Designing a minibinder for a Streptomyces MerR family transcriptional regulator

The target, a MerR family transcriptional regulator from Streptomyces: MRIGKLSQLTGASVRSLRYYEQSGLLTSRRGPGGHRIYDAADVAQVRFIQALLSVGLSTREIRELKQHCDQEPHQGVSRTTAVLLEQRHVLDGCISKLLKARAQLDDFIAEVRARDRGVSPRGMSYRGMSSHSD

The starting binder: MSRRRRRRFGRLSPAQIALIRAYFELYNEFQRRRRELEAGGASEAAIRRLEDDFKAPGELFTELLRAMARQQ

Predicted structure:
């Protein structure tokens, strides 16, 4: 897809998407005619960047965090193939844990939606406890 | 030589930092593997399959980050 479709799917402005690419937060390929092209992985990446912004990080802080994460994993590579295999096994373990967490998240979402159909589950009964102390 | 005035990520809990680090490690691994497949002449179908494999974990990380933020 081209940048206009990526912008539409994510809600991010074209200007923001270009800035993410310049900052190394987003990577694109060149399609026929030399245009930047993007895919479903880029939608997920932009949405993660937006989630980081929503928790109060600036684009600069997100770039610095990524650069820090990129620099820290390097220390094992110069030693042995065993270190590279360990890093790969760690990633595979993270993927497995996330798949399990996703299944549990579906159950959590269903529980939250059940609460949203009702009023606050711990309504009004404790009103008198706080107003007359000392 | 400490830069303690500029806390690197002071608004983030340690759990949020660990989540973000795991996400970037996954994204970096995806980018490395895509680059290797392209350099090796892999088919477009193989590259698309790798891209689809990243999408679901990436969305999960995003949902987890937002859920943790709502609890704080």
């Amino acid at each position: 897809m081209r940048i206009g479709k990526l912008s539409q799917l994510t809600g991010a402005s074209v200007r923001s998407l270009r800035y993410y690419e310049q900052s190394g937060l987003l990577t694109s390929r060149r399609g026929p005619g030399g245009h930047r092209i993007y895919d479903a992985a880029d939608v997920a990446q932009v949405r993660f960047i937006q989630a980081l912004l929503s928790v109060g990080l600036s684009t600069r802080e997100i770039r610095e965090l990524k650069q820090h994460c990129d620099q820290e994993p390097h220390q094992g590579v110069s030693r042995t193939t065993a270190v590279l295999l360990e890093q790969r096994h760690v990633l595979d373990g993270c993927i497995s844990k996330l798949l399990k967490a996703r299944a549990q998240l579906d159950d959590f979402i269903a529980e939250v939606r059940a609460r949203d159909r009702g009023v606050s589950p711990r309504g009004m009964s404790y009103r008198g406890m706080s107003s007359h102390s000392d | 030589m400490s830069r303690r005035r500029r806390r690197r990520f002071g608004r983030l809990s340690p759990a949020q930092i660990a989540l973000i680090r795991a996400y970037f490690e996954l994204y970096n691994e995806f980018q490395r593997r895509r680059r290797e497949l392209e350099a090796g002449g892999a088919s477009e179908a193989a590259i698309r399959r790798l891209e689809d494999d990243f999408k679901a974990p990436g969305e999960l990380f995003t949902e987890l980050l937002r859920a943790m933020a709502r609890q704080q």

Every structure and outcome here is a model's prediction, untested by experiment.

1. Problem: The binder's Asn28 hydrogen-bonds to the target's Lys66 and Asp70, Leu60 grazes the target's Leu99, and Arg8 has no steady partner. Do Arg8 to Gln, Asn28 to Asp and Leu60 to Tyr weaken binding? Solution: Yes, it is predicted to be weaker. The pose shifts, Gln8 stays free and Tyr60 brushes the target's Leu98. Asp28 forms a salt bridge with the target's Lys66, but repulsion from neighboring Asp70 may outweigh it.

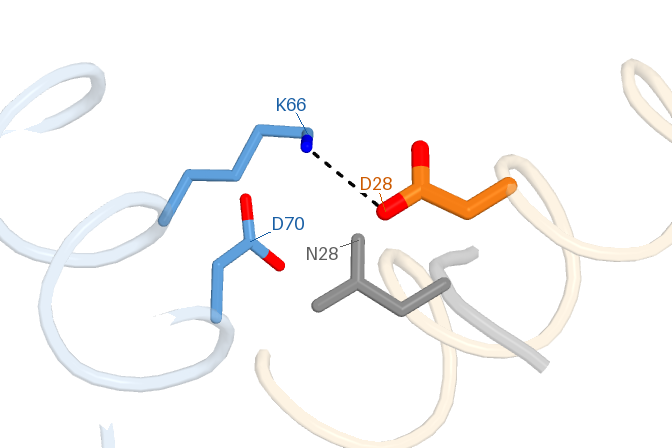
Asn28 to Asp beside the target's Lys66 and Asp70, with the old side chain gray, the new one orange and target residues blue. These views use one predicted model apiece and draw its polar contacts as dashes; the discussion ignores those that don't recur across predictions.

2. Problem: The binder's Phe24 rests on the target's Lys66 and Cys69, Lys55 on its Ala40, and Thr62 on its Phe48. What is the verdict on Phe24 to Lys, Lys55 to Leu and Thr62 to Val? Solution: Highly detrimental, by prediction. The model cannot place this mutant reliably. Swapping a packed ring for a positive charge beside the target's Lys66 is a plausible cause, though no edit is isolated.

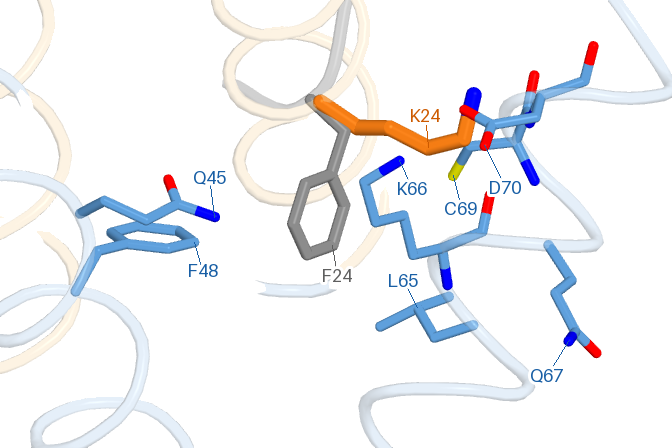
Phe24 to Lys, overlaid on the earlier pose near the target's Lys66 and Cys69.

3. Problem: The binder's Glu51 pairs with the target's Arg29 while lying against its like-charged Asp39, and Arg66 sits on the target's Ala51. Would a mutant with Glu51 to Leu and Arg66 to Lys bind more weakly or more strongly? Solution: Probably neither; the predictions are roughly equal, and the starting binder stays. In a shifted pose, Leu51 still meets the target's Asp39 and Lys66 its Ala51. Losing an attraction and a repulsion together may cancel out.

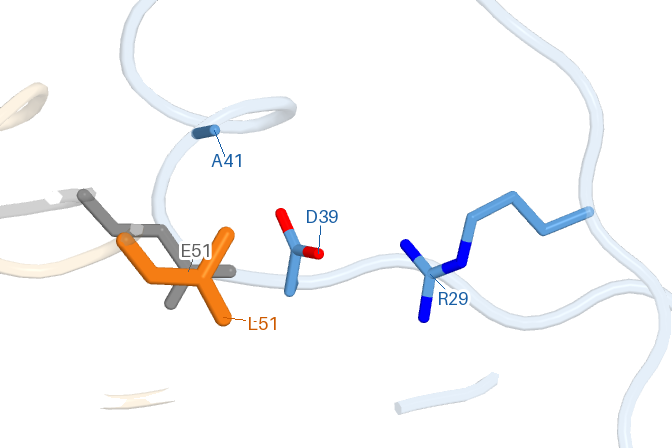
Glu51 to Leu near the target's Arg29 and Asp39.

4. Problem: The binder's Arg6 forms a salt bridge with the target's Glu64, and Leu65 nestles against the target's Phe48, Ala51 and Leu52. Do Arg6 to Glu and Leu65 to Val improve recognition? Solution: No, predicted recognition worsens. The pose moves and Glu6 finds no partner. Val65 keeps its neighbors and adds the target's Val55, but shorter, branched valine may fit less snugly and suits a helix less well.

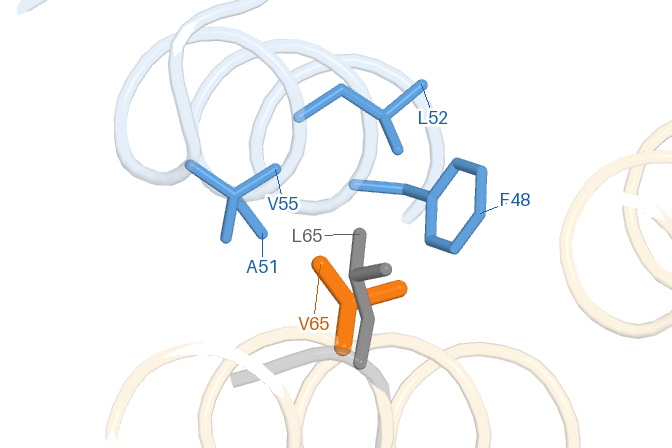
Leu65 to Val among the target's Phe48, Ala51, Leu52 and Val55.

5. Problem: The binder's Arg6, Lys55 and Arg66 contact the target's Glu64, Ala40 and Ala51, respectively. After Arg6 to Val, Lys55 to Leu and Arg66 to Ile, how well does it bind? Solution: About as well as before, by prediction, and the edits are not kept. Val6 loses the salt bridge, Leu55 covers the target's Ala40 and Ala41, and Ile66 stays on its Ala51. None of the old charges appears essential.

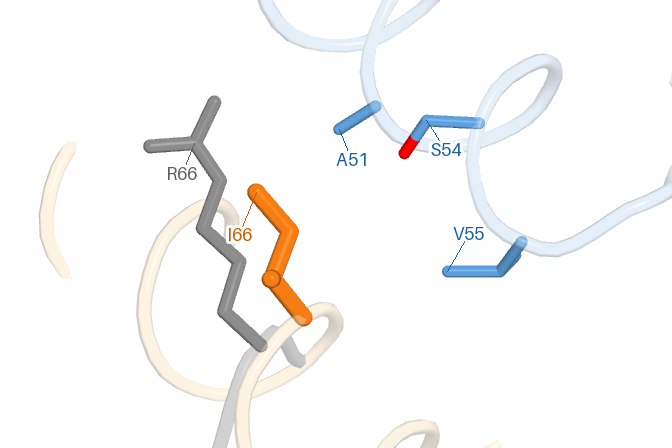
Arg66 to Ile near the target's Ala51, Ser54 and Val55.

6. Problem: The binder's Arg5 and Glu29 have no steady partners, while Arg66 lies on the target's Ala51. What would you anticipate from Arg5 to Leu, Glu29 to Arg and Arg66 to Tyr? Solution: A predicted improvement, making this the best design so far, with all three edits carried forward. Leu5 packs against the target's Leu65 and His68, Arg29 grazes its Thr80, and Tyr66 stays on its Ala51. The binder's Arg8 now pairs with the target's Glu64. Extra nonpolar burial may help, though the credit cannot be divided.

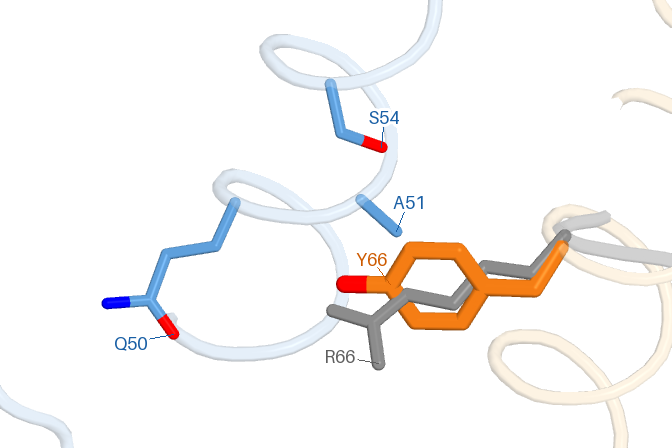
Arg66 to Tyr near the target's Gln50, Ala51 and Ser54.

7. Problem: The binder's Ala15 and Ala18 brush the target's Val90 and Glu86, and Arg34 pairs with the target's Asp39 near its like-charged Arg29. Do Ala15 to Asp, Ala18 to Arg and Arg34 to Tyr weaken binding? Solution: Yes, the model expects a weaker binder. Asp15 and Arg18 make no steady contact. Tyr34 packs and hydrogen-bonds with the target's Arg29, which may not repay the lost salt bridge and packing lost elsewhere.

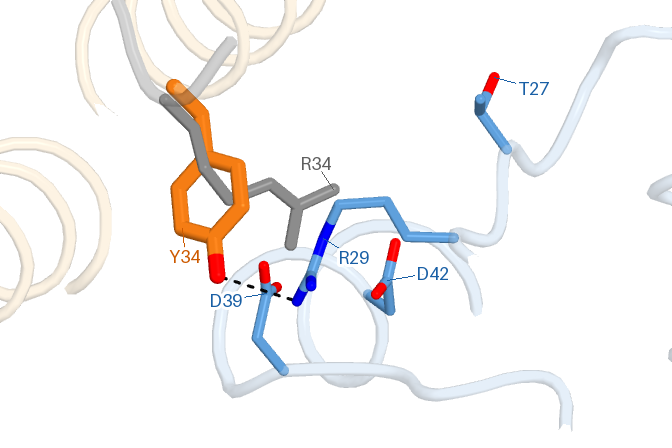
Arg34 to Tyr near the target's Arg29 and Asp39.

8. Problem: The binder's loop residue Phe9 lies against the target's Leu57, Glu61 and Leu65, while its own Leu65 meets the target's Phe48, Ala51 and Leu52. What is the verdict on Phe9 to Glu and Leu65 to Val? Solution: Severely detrimental in the model. Val65 again adds the target's Val55, but Glu9 disengages, as do the binder's nearby Leu5 and Arg8. The ring probably anchors this stretch, a poor job for an acid beside the target's Glu61.

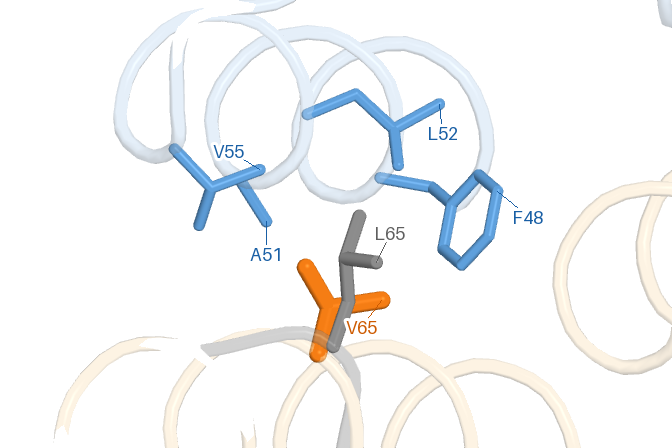
Leu65 to Val against the target's Phe48, Ala51, Leu52 and Val55.

9. Problem: The binder's Phe54 covers the target's Ala41 and Ala44, and Ile47 skims its Arg29. Would Ile47 to Leu with Phe54 to Leu bind more weakly or more strongly? Solution: Much more weakly, the prediction says. Leu47 loses touch, and Leu54 reaches only the target's Ala41. Alanines protrude so little that covering them may take a broad ring.

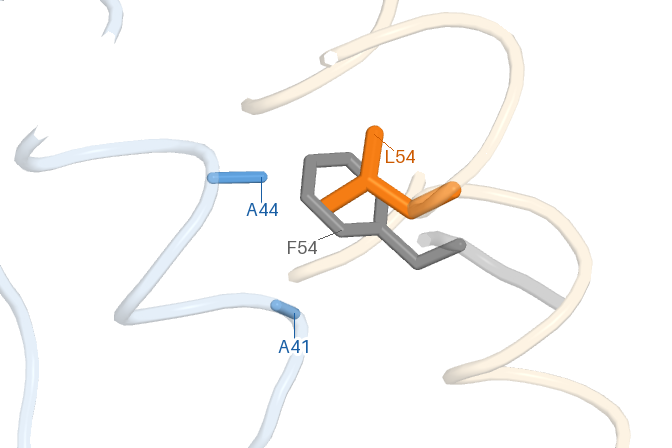
Phe54 to Leu near the target's Ala41 and Ala44.

10. Problem: The binder's Leu5 rests on the target's Leu65 and His68. Its Glu59 and Thr62 lightly touch the target's Arg47, with Thr62 also skimming Ala44, Phe48 and Ala51 there. Do Leu5 to Arg, Glu59 to Asp and Thr62 to Val improve recognition? Solution: No, predicted recognition worsens sharply. Asp59 grazes the target's Ala44 and Arg47, and Val62 packs against its Arg47 and Phe48. Arg5 comes free and the binder's Phe9 leaves the target's Leu57, suggesting that leucine helps secure this end.

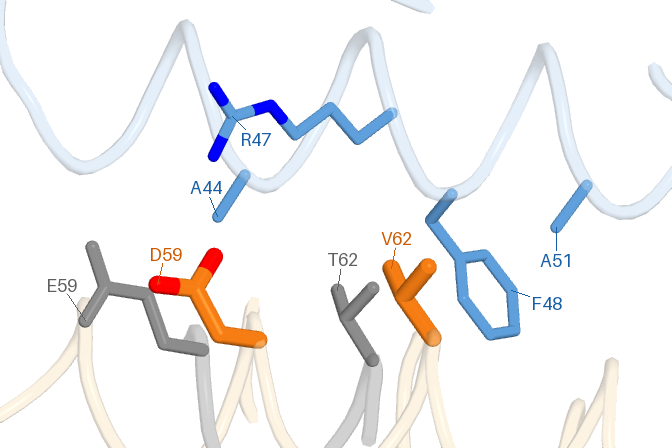
Thr62 to Val and Glu59 to Asp near the target's Ala44, Arg47, Phe48 and Ala51.

11. Problem: The binder's Leu19 has no steady partner, and Glu38 forms a salt bridge with the target's Arg29. After Leu19 to Lys and Glu38 to Pro, how well does it bind? Solution: Far less well, by prediction. Lys19 only brushes the target's Val83, and Pro38 makes no steady contact. Proline cannot donate a backbone hydrogen bond, so it may distort the binder's second helix.

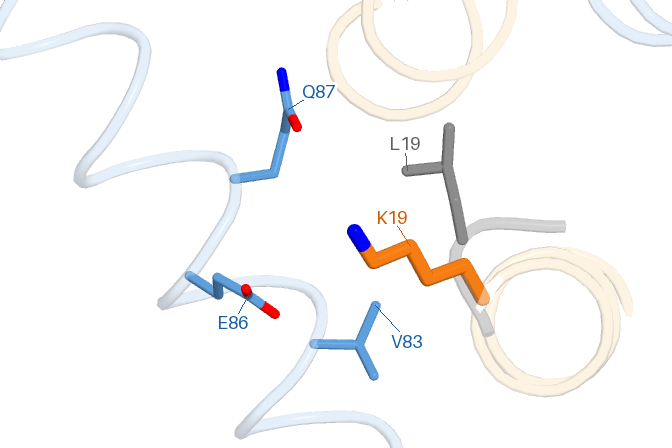
Leu19 to Lys near the target's Val83, Glu86 and Gln87.

12. Problem: The binder's Arg21 lies on the target's Cys69, paired with its Glu72 but close to its Arg79. The binder's Glu38 pairs with the target's Arg29. What would you anticipate from Arg21 to Val and Glu38 to Arg? Solution: A predicted improvement; both edits enter the best design so far. Val21 keeps the Cys69 contact, and Arg38 lies against the target's Arg29 despite their like charges. The pose shifts, bringing the binder's Glu59 into a salt bridge with the target's Arg47 and Phe61 onto its Leu91. That reseating may explain more than the edited contacts do.

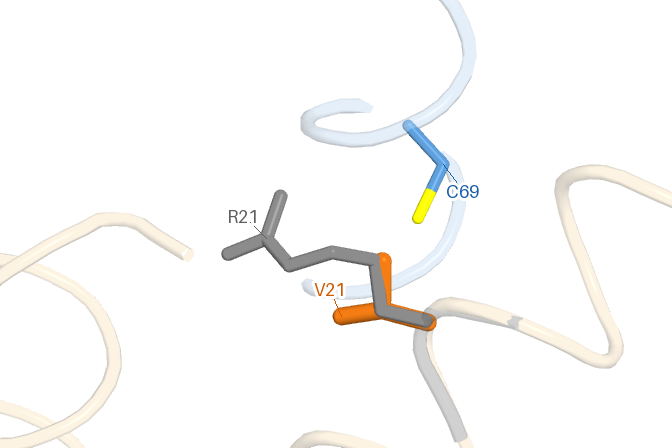
Arg21 to Val beside the target's Cys69.

13. Problem: The binder's Glu25 has no steady partner, and Gly58 grazes the target's Ala44. Do Glu25 to Arg and Gly58 to Ala weaken binding? Solution: No, predicted binding is essentially unchanged, and neither edit is kept. Ala58 still grazes Ala44, while Arg25 pairs with the target's Glu72. That gain may be offset as the binder's Glu59 lets go of the target's Arg47 and Phe54 leaves its Ala44.

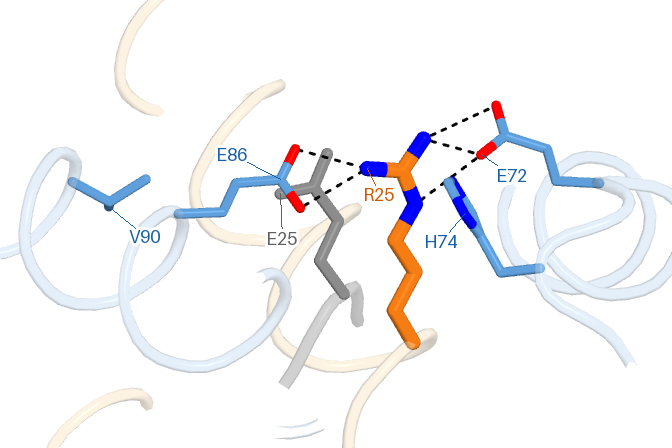
Glu25 to Arg near the target's Glu72 and His74.

14. Problem: The binder's Val21 touches the target's Cys69, Phe61 packs against its Phe48 and Leu91, and Thr62 skims the surface around its Arg47. What is the verdict on Val21 to Trp, Phe61 to Leu and Thr62 to Met? Solution: Strongly detrimental, as modelled. Trp21 spreads over the target's His68, Cys69, Glu72 and Arg79, and Met62 meets its Arg47 and Phe48. But the pose shifts, and Leu61 merely brushes the target's Thr80 and Leu84. The added bulk seemingly cannot replace a well-seated ring.

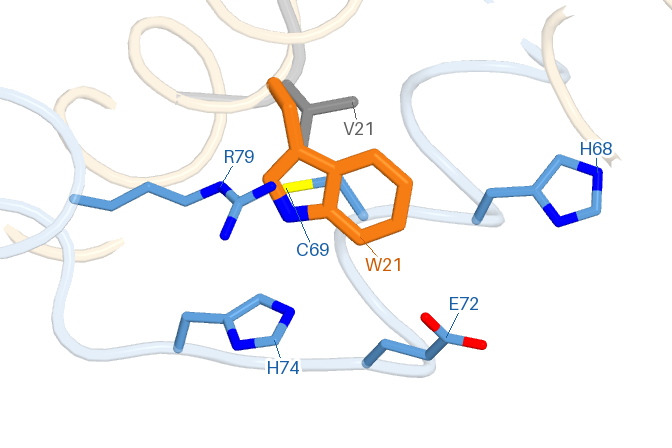
Val21 to Trp among the target's His68, Cys69, Glu72 and Arg79.

15. Problem: The binder's Asn28 hydrogen-bonds to the target's Asp70, Phe54 covers its Ala41 and Ala44, and Lys55 grazes its Ala40 and Ala44. Would Asn28 to Ala, Phe54 to Val and Lys55 to Leu bind more weakly or more strongly? Solution: Much more weakly, by prediction. In a shifted pose, Leu55 packs against the target's Ala40 and Ala41, but Ala28 and Val54 lose contact. Leu55 was tolerated in mutant 5, so the shortened side chains are likelier causes.

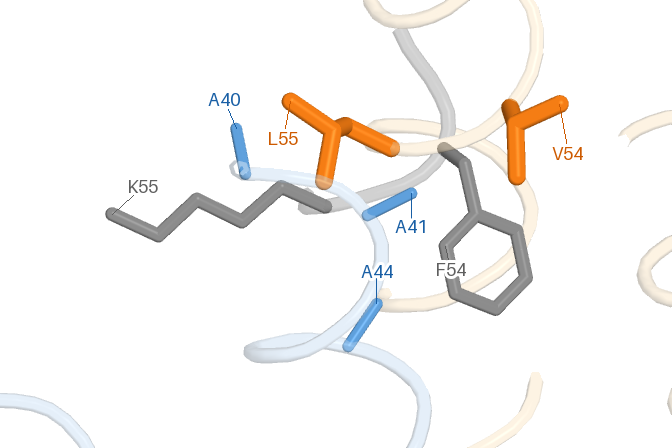
Lys55 to Leu and Phe54 to Val near the target's Ala40, Ala41 and Ala44.

16. Problem: The binder's Ala22, Glu51 and Tyr66 sit against the target's Cys94, Asp39 and Ala51, respectively. Do Ala22 to Tyr, Glu51 to Asn and Tyr66 to Gln improve recognition? Solution: No, modelled recognition is far worse. Asn51 and Gln66 keep the old partners, while Tyr22 has none. Tyrosine may not fit where alanine did, but the contacts hardly explain so large a drop.

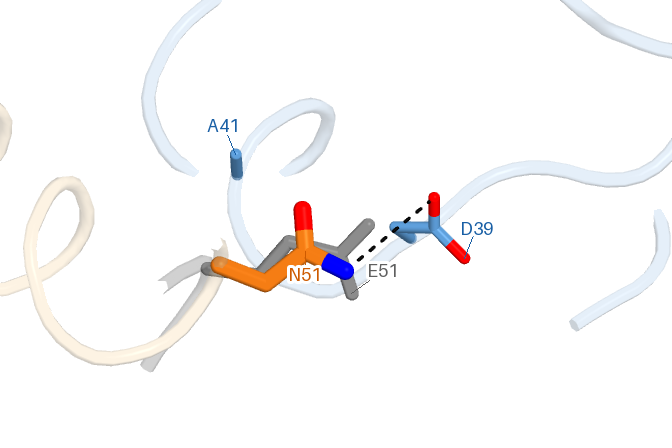
Glu51 to Asn near the target's Asp39 and Ala41.

17. Problem: The binder's Ala15 rests on the target's Leu98, and Glu51 lies against its like-charged Asp39. After Ala15 to Ile and Glu51 to Gln, how well does it bind? Solution: Less well, the model predicts. Gln51 gains a hydrogen bond to the target's Asp39, but Ile15 only skims its Gln87 and Val90. Bulkier isoleucine may drive the accompanying pose shift, which costs contacts at the binder's Phe54, Glu59 and Phe61.

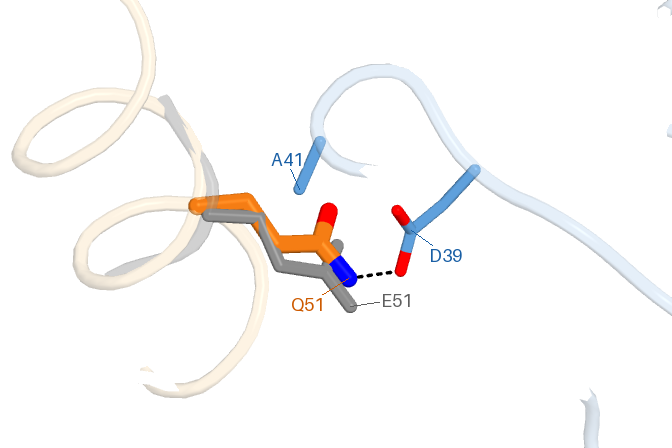
Glu51 to Gln near the target's Asp39 and Ala41.

18. Problem: The binder's Arg33 has no steady partner, and Arg34 forms a salt bridge with the target's Asp39. What would you anticipate from Arg33 to Glu and Arg34 to Phe? Solution: A steep predicted decline. Glu33 remains free, Phe34 hardly meets Asp39, and the binder's Glu59 parts from the target's Arg47. As in mutant 7, a ring seems a poor substitute for a positive charge here.

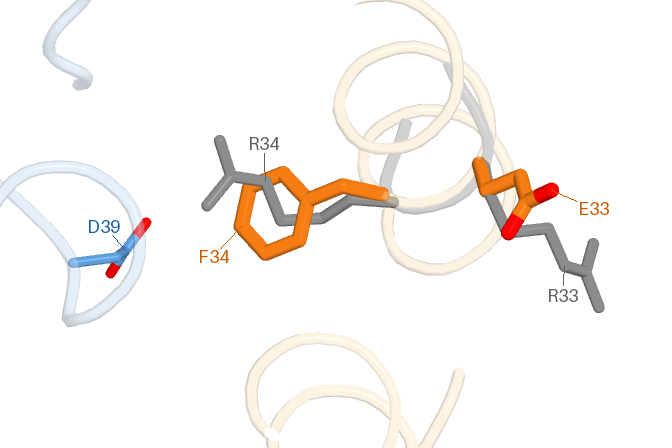
Arg33 to Glu and Arg34 to Phe, with the target's Asp39.

The best design overall is mutant 12, predicted to bind far better than the start, with a confidently modelled interface. It carries Arg5 to Leu, Arg21 to Val, Glu29 to Arg, Glu38 to Arg and Arg66 to Tyr.

Its sequence: MSRRLRRRFGRLSPAQIALIVAYFELYNRFQRRRRELRAGGASEAAIRRLEDDFKAPGELFTELLYAMARQQ

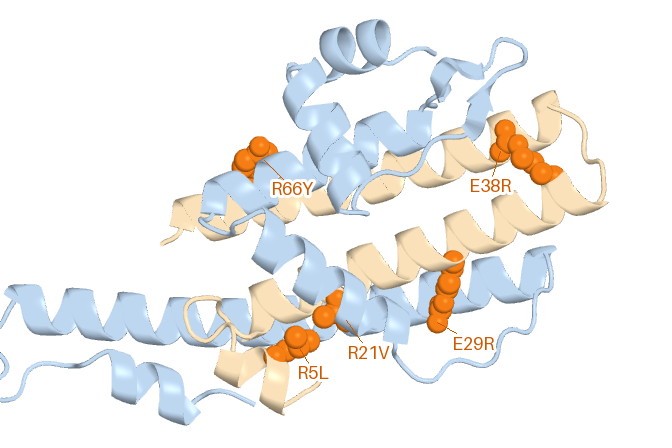
The final complex, with the target pale blue, the binder pale orange and side chains changed from the start as orange spheres.

What does this target want? The predictions favor broad nonpolar coverage, although edits always came in groups, so each position's role is inferred. The binder's Ile20, Tyr23, Phe24, Phe61 and Leu65 gather on and around the target's Phe48 and Leu52. Leu5 and Phe9 hold the patch around the target's Leu65, and Phe54 supplies a ring for its Ala41 and Ala44. Small residues seem to suit binder positions 15 and 22, facing the target's Leu98 and Cys94.

Among polar contacts, the predictions favor the binder's Arg34 opposite the target's Asp39, neutral Asn28 at its Asp70, and Glu59 paired with its Arg47. They argue against charges at binder positions 9 and 24, smaller side chains at 54, 61 and 65, and proline within the second helix. A new salt bridge or extra contact is not enough if the established packing loosens.